The target was TusB, a subunit of a sulfurtransferase complex from Gammaproteobacteria.

Target sequence: MSSLHTISRSSQHELLQACLKIINPGDEILFIEDGVYYCCDKKSLSLISRDNYVYGLREDLVARGLRDKQDALVEVVGYHKFVELTVQHSKTVSWF

The site comprised a helical surface, an adjoining loop and the C-terminal strand, and the binder was a nanobody.

Starting sequence: EVQLVESGGGLVQPGGSLTLSCAASGFSPEFLILAWYRQAPGKKRELVAGVSFGGRQAYMDSVKGRFTISRDNAKNSVYLQMNSLRAEDTAVYYCAAFELGGFLDQDPYWGQGTLVTVSS

Computed backbone of the complex, before any changes:
């Protein structure tokens, strides 16, 4: 069973680090709201295992002027993919 | 030796409340994350809620809004206030502690568990 982790804050690196301590192989990460600033933080993203795919919400990246500034590891997704991710995983864990 | 000691479990009616507590003994480390997991019969252990040293929180969606995690950094203690309990919340609840400065793939310390039963 796998989880989708949504990360909605970025004011400190602590939140992603806490998520990474708990995350399991096959879990995925979606940055939303202010969490999308992590999409541009190569140092923080480099800590994420290859077993955990990473997404950033397009709408939130655009709203913050970050579209096309995200790291190559981050797959940019829209609302429909976000819904699919919540269905594909057995549960969602919200980090804030 | 590090030991995590849970308390507060018991039998409660649907809609009721319980507060779980967990304290570390054996040394006084600063933990990066203190967390509650639960395991229902025949199911895998799952994260319920977590709280970082700086107070950032995580919740599984099914408990968000009903459960509140908090910590006391001076005592290396974590609490889980469980409100509006449902039959599906019945499980053994485990405290987990992840060390500050440890490797990302390092196993946490685990408590022995406290049983919560939600039944009419």
């Amino acid at each position: 069973m796998s989880s989708l982790h949504t990360i909605s804050r970025s004011s400190q690196h602590e939140l992603l680090q806490a998520c990474l301590k708990i995350i399991n192989p096959g879990d995925e990460i979606l940055f939303i709201e202010d969490g999308v600033y992590y999409c541009c933080d190569k140092k923080s993203l480099s800590l994420i295992s290859r077993d955990n795919y990473v997404y950033g919400l397009r709408e939130d990246l655009v709203a913050r002027g970050l579209r096309d500034k995200q790291d190559a590891l981050v797959e940019v997704v829209g609302y429909h993919k976000f819904v699919e991710l919540t269905v594909q995983h057995s549960k969602t864990v919200s980090w804030f | 030796e590090v030991q995590l000691v849970e308390s507060g479990g018991g039998l409660v009616q649907p809609g009721g409340s319980l507060t779980l507590s967990c304290a570390a003994s054996g040394f006084s480390p600063e933990f990066l994350i203190l967390a509650w997991y639960r395991q229902a019969p025949g199911k895998k252990r799952e994260l319920v809620a977590g709280v970082s040293f700086g107070g950032r929180q995580a919740y599984m969606d099914s408990v968000k809004g009903r459960f509140t995690i908090s910590r006391d950094n001076a005592k290396n203690s974590v609490y889980l206030q469980m409100n509006s309990l449902r039959a599906e919340d019945t499980a053994v609840y485990y405290c987990a502690a992840f060390e500050l400065g440890g490797f990302l793939d390092q196993d946490p310390y685990w408590g022995q568990g406290t049983l919560v039963t939600v039944s009419s």

With each chain numbered sequentially, rather than by an antibody convention, the site centred on target loop residues Arg9 to Gln12, helix residues Glu14 to Ile22 and strand residues Lys91 to Phe96. Each candidate carried replacements in the nanobody and was compared with the parent sequence, the best design up to that point. All structures and outcomes were computational predictions, untested by experiment.

## Candidate 1: position 54

The replacement p.Gly54Asp altered a CDR2 glycine whose backbone hydrogen-bonded to target Glu14. Predicted affinity decreased, and the parent sequence was retained. Asp54 found no stable partner, and binder Ser52 also lost its hold on Glu14. Repulsion between carboxylates, or the loss of glycine's flexibility, may have been responsible.

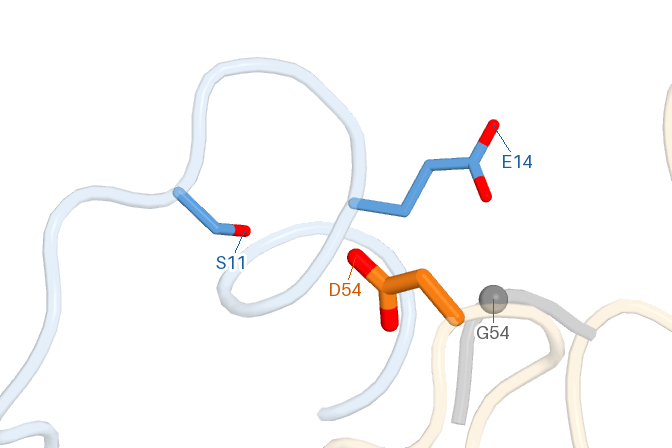
The p.Gly54Asp replacement, with the old side chain in gray, the new in orange, and target Ser11 and Glu14 in blue. In every panel, a dashed line is a polar contact in that particular model; some don't hold up in repeat predictions, and the text doesn't count them.

## Candidate 2: positions 52 and 100

In p.Ser52Ile + p.Leu100Ile, the CDR2 serine had hydrogen-bonded to and rested against target Glu14, while the CDR3 leucine had no persistent contact. The pair was predicted to boost binding and was carried forward. Ile52 still lay against Glu14, although the hydrogen bonds from binder positions 52 and 54 disappeared, and Ile100 grazed target Gln17 and Lys21. Nonpolar packing may have helped, but neither replacement was tested alone.

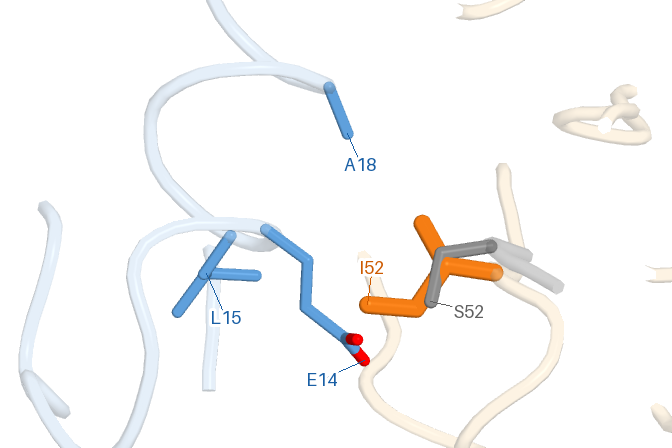
The p.Ser52Ile replacement with target Glu14, Leu15 and Ala18.

## Candidate 3: position 104

The CDR3 leucine exchanged in p.Leu104Arg had leaned on target Leu20 and Lys21. Predicted affinity hardly moved, so leucine stayed. Arginine only brushed target Lys21 and Ser49, suggesting that the original packing contributed little.

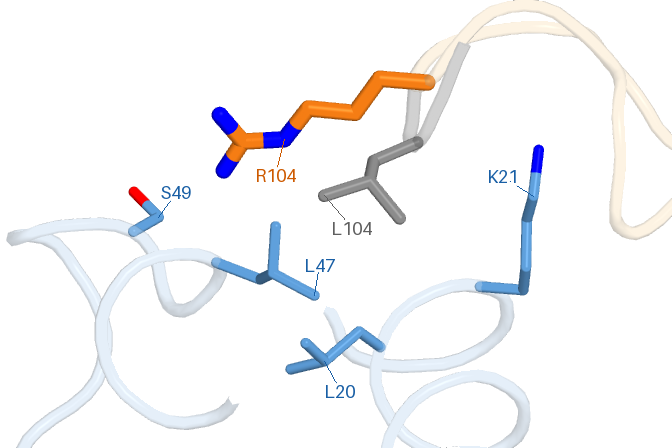
The p.Leu104Arg replacement with target Leu20, Lys21, Leu47 and Ser49.

## Candidate 4: position 58

The replacement p.Ala58Ser added a hydroxyl to a CDR2 side chain resting on target Trp95. It was predicted to diminish binding and was dropped. Serine still met Trp95, and CDR1 gained helix contacts, but binder Glu99 and Leu104 lost interactions with target Lys21. A polar group may have been costly to bury against the aromatic ring.

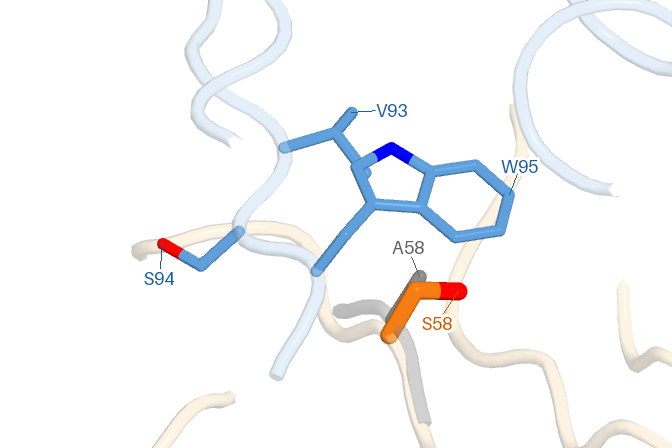
The p.Ala58Ser replacement with target Val93, Ser94 and Trp95.

## Candidate 5: position 57

Before p.Gln57His, the CDR2 glutamine paired backbone to backbone with target Phe96. Predicted binding was essentially unchanged, and the parent sequence stood. Histidine preserved the pairing and added packing and hydrogen bonding to Phe96, perhaps offset by the loss of binder Gly102's bond to target Lys21.

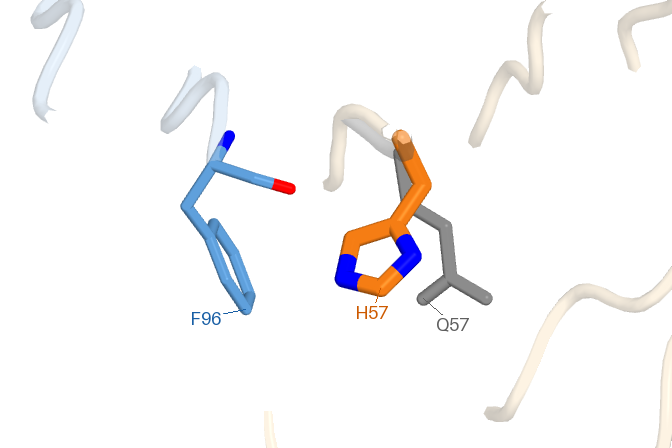
The p.Gln57His replacement with target Phe96.

## Candidate 6: position 56

The replacement p.Arg56Pro removed a CDR2 arginine that touched target Leu15, Phe96 and the similarly charged Arg9. Predicted affinity remained about level, and proline was not adopted. It only skimmed those residues, while binder Ile52 gained contact with target Leu15 and Ala18. Relief of charge repulsion may have balanced the lost packing.

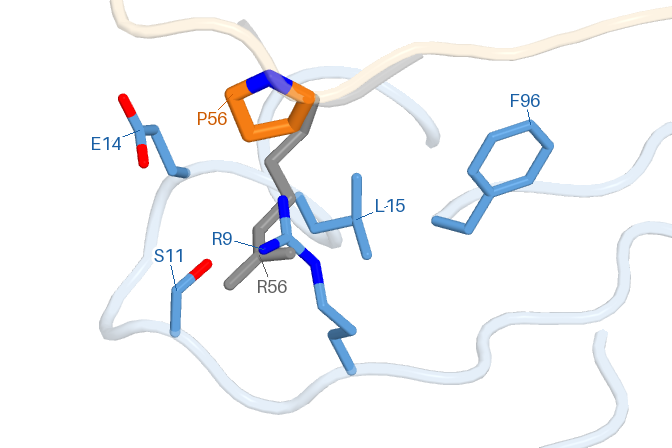
The p.Arg56Pro replacement with target Arg9, Ser11, Glu14, Leu15 and Phe96.

## Candidate 7: position 58

With p.Ala58Met, a long, flexible side chain succeeded the methyl group against target Trp95. Predicted affinity decreased, so alanine remained. Methionine reached target Val93 as well as Trp95, and helix packing grew elsewhere, but binder Glu99 lost its backbone bond to target Lys21. Extra bulk beside the strand possibly shifted the nanobody.

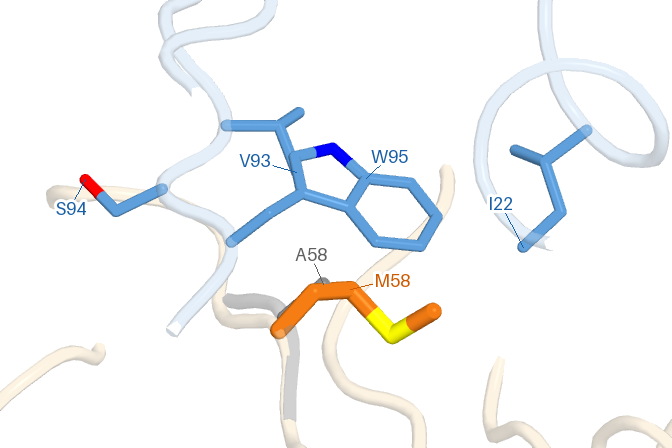
The p.Ala58Met replacement with target Ile22, Val93, Ser94 and Trp95.

## Candidate 8: position 56

The replacement p.Arg56Trp put an aromatic ring where arginine had met target Arg9, Leu15 and Phe96. This was predicted to diminish binding and was set aside. Tryptophan kept those neighbours, added target Ser11 and removed the like-charge pairing, so the contacts did not explain the result.

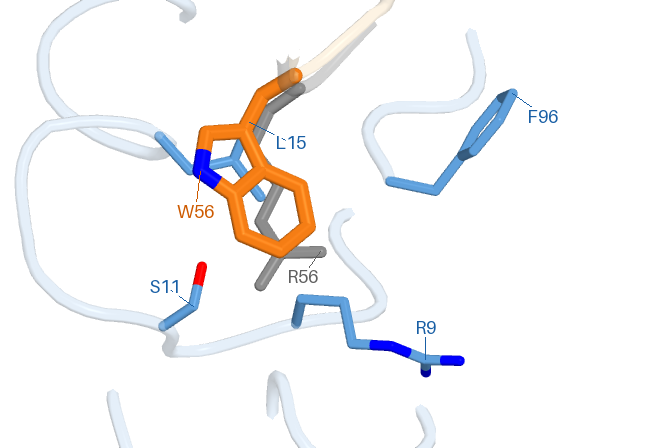
The p.Arg56Trp replacement with target Arg9, Ser11, Leu15 and Phe96.

## Candidate 9: positions 98 and 103

In CDR3, p.Phe98Ile + p.Phe103Trp changed one residue lying against target Lys21 and Ile22 and another whose backbone bonded to Lys21. Little change in binding was predicted, and neither replacement was kept. Those interactions survived, while binder Ile100 settled against target Gln17 and binder Leu104 left Lys21. Neither contact appeared to require phenylalanine specifically.

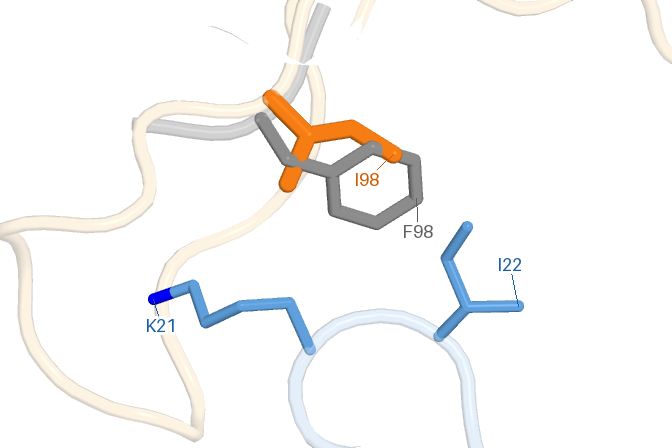
The p.Phe98Ile replacement with target Lys21 and Ile22.

## Candidate 10: position 57

The replacement p.Gln57Ser shortened the residue paired with the backbone of target Phe96. Predicted affinity was similar, leaving the parent sequence in place. Serine maintained the pairing, as expected of an interaction between main-chain atoms.

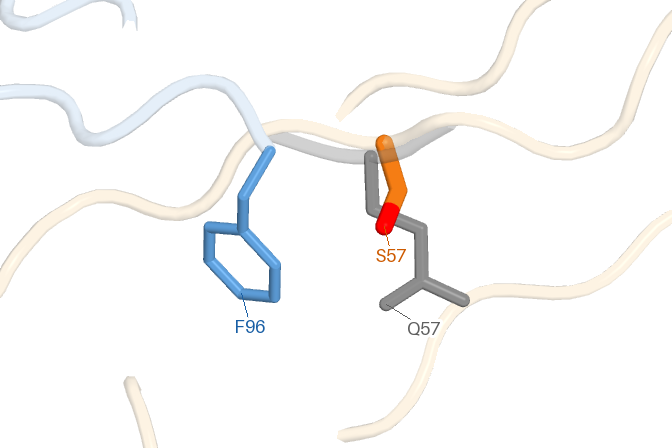
The p.Gln57Ser replacement with target Phe96.

## Candidate 11: position 58

In p.Ala58Leu, the alanine facing target Trp95 became a branched hydrophobic residue. Predicted affinity decreased sharply, and the candidate was discarded. Leucine contacted target Val93 and Trp95, and binder Leu32 and Ile52 gained packing, yet binder Glu99 again lost its bond to target Lys21. Leucine was probably harder to fit into a tight space than the more flexible methionine.

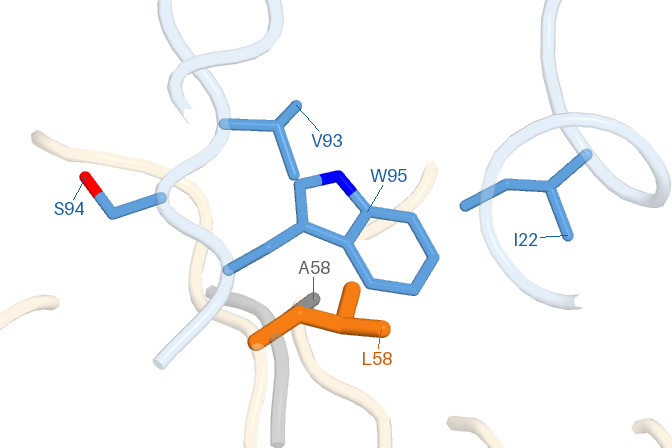
The p.Ala58Leu replacement with target Ile22, Val93, Ser94 and Trp95.

## Candidate 12: position 99

The replacement p.Glu99Asp shortened an acidic CDR3 residue whose backbone bonded to target Lys21. Predicted affinity increased, and aspartate entered the parent sequence. The bond persisted, while binder Leu32 gained contact with target Gln17 and Ala18, and binder Ile33 with target Ile22. The benefit may have been indirect, with CDR1 settling closer to the helix.

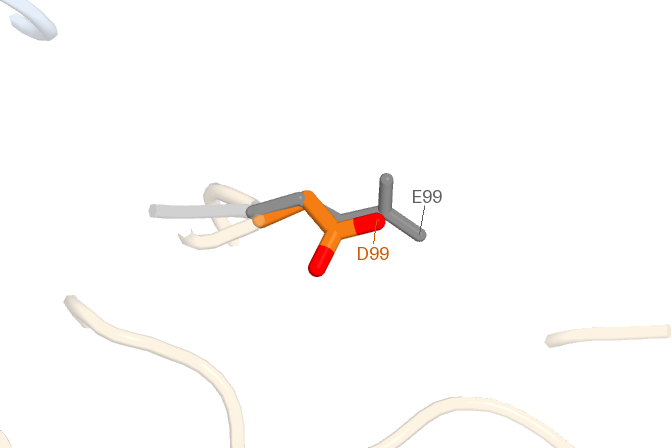
The p.Glu99Asp replacement, with no target residue near enough to be drawn.

## Candidate 13: position 56

The arginine exchanged in p.Arg56Val touched target Arg9, Leu15 and Phe96, and now also hydrogen-bonded to target Ser11. Valine was predicted to diminish binding and was not retained. It contacted only target Gln12 and Leu15, and the recent CDR1 contacts vanished, although binder Ile100 gained helix packing. These losses may have mattered, but the tolerance of proline in an earlier parent sequence argued against a simple need for length.

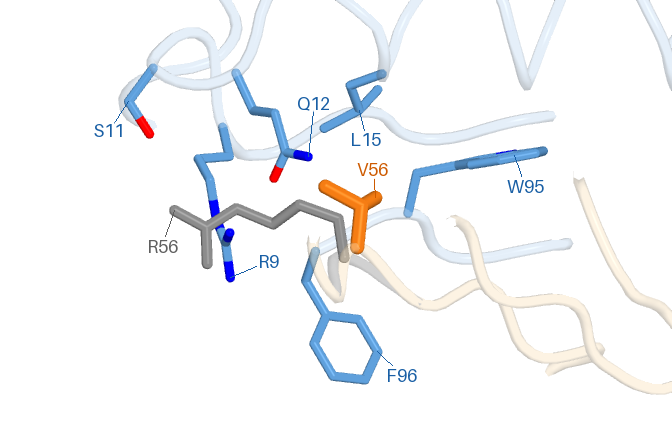
The p.Arg56Val replacement with target Arg9, Ser11, Gln12, Leu15 and Phe96.

## Candidate 14: position 57

With p.Gln57Thr, a branched side chain was placed at the backbone pairing with target Phe96. No appreciable change in affinity was predicted, so glutamine stayed. The pairing held, although binder Asp99 lost its bond to target Lys21. Side-chain identity again seemed secondary here.

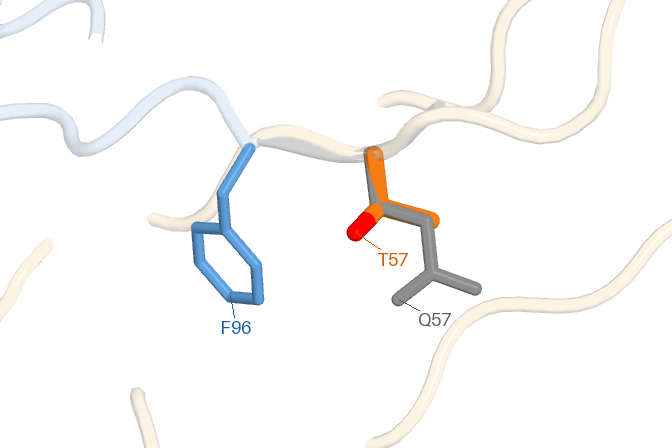
The p.Gln57Thr replacement with target Phe96.

## Candidate 15: positions 58 and 59

The pair p.Ala58Trp + p.Tyr59Met altered the alanine against target Trp95 and a tyrosine that rested on target Phe96 and paired with the backbone of target Ser94. It was predicted to diminish binding greatly and was rejected. Trp58 spanned target Ala18, Ile22, Val93 and Trp95, Met59 kept the pairing but lost Phe96, and CDR1 shed helix contacts. Crowding at position 58 would fit the earlier results, although losing tyrosine may also have contributed.

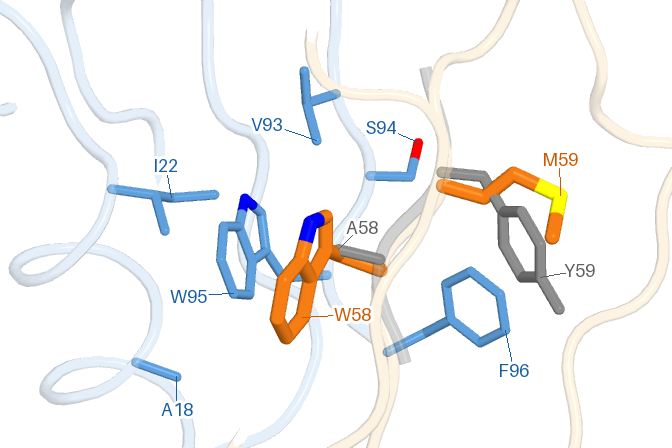
The p.Ala58Trp + p.Tyr59Met replacements with target Ala18, Ile22 and Val93 to Phe96.

## Candidate 16: position 33

The replacement p.Ile33Leu moved the branch point of a CDR1 side chain touching target Ala18, Lys21 and Ile22. Predicted affinity increased, and leucine was kept. It retained Ala18 and Ile22, while binder Ile100 engaged target Gln17 and Ala18, and binder Arg56 reached target Gln12. Binder Leu32 and Ile52 gave up some helix contacts, suggesting a better fit through redistributed packing.

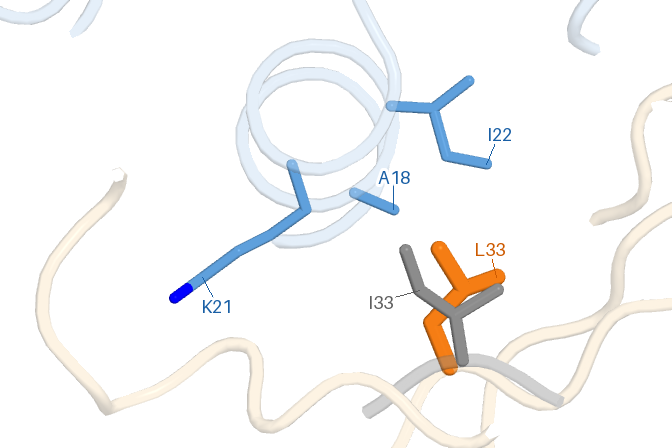
The p.Ile33Leu replacement with target Ala18, Lys21 and Ile22.

## What the predictions favored

The best design carried p.Ile33Leu + p.Ser52Ile + p.Glu99Asp + p.Leu100Ile. Its predicted affinity was far above that of the starting nanobody, and its interface was modelled with confidence.

Final sequence: EVQLVESGGGLVQPGGSLTLSCAASGFSPEFLLLAWYRQAPGKKRELVAGVIFGGRQAYMDSVKGRFTISRDNAKNSVYLQMNSLRAEDTAVYYCAAFDIGGFLDQDPYWGQGTLVTVSS

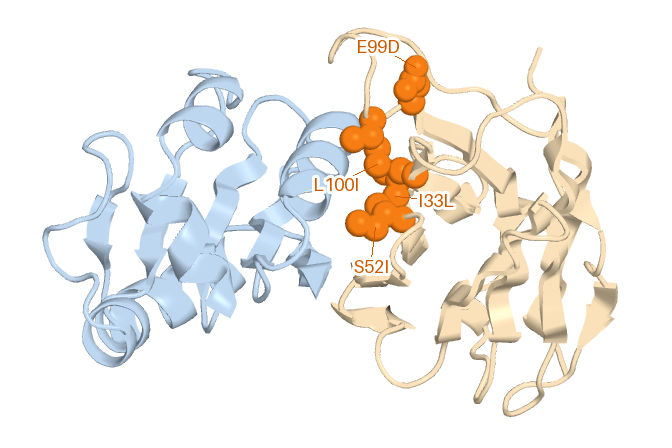
The final complex, with the target in pale blue, the binder in pale orange and side chains differing from the start as orange spheres.

Along the target strand, the predictions favored backbone pairing through binder positions 57, 59 and 61, with a small, nonpolar alanine at 58. Every alternative tried at 58 fared worse, even when it added contacts, whereas 57 accepted several polar side chains. The salt bridge from binder Glu46 to target Lys91 and the packing of binder Leu47 and Lys64 persisted but were never probed.

Against the helix, the predictions favored aliphatic side chains, namely Leu33 and the jointly introduced Ile52 and Ile100, together with aspartate at 99. Backbone groups at binder positions 99, 102 and 103 held target Lys21, while 98, 103 and 104 tolerated the replacements tried. Arginine or proline suited position 56. The predictions argued against tryptophan or valine there, aspartate at 54 near target Glu14 and, above all, added bulk at 58.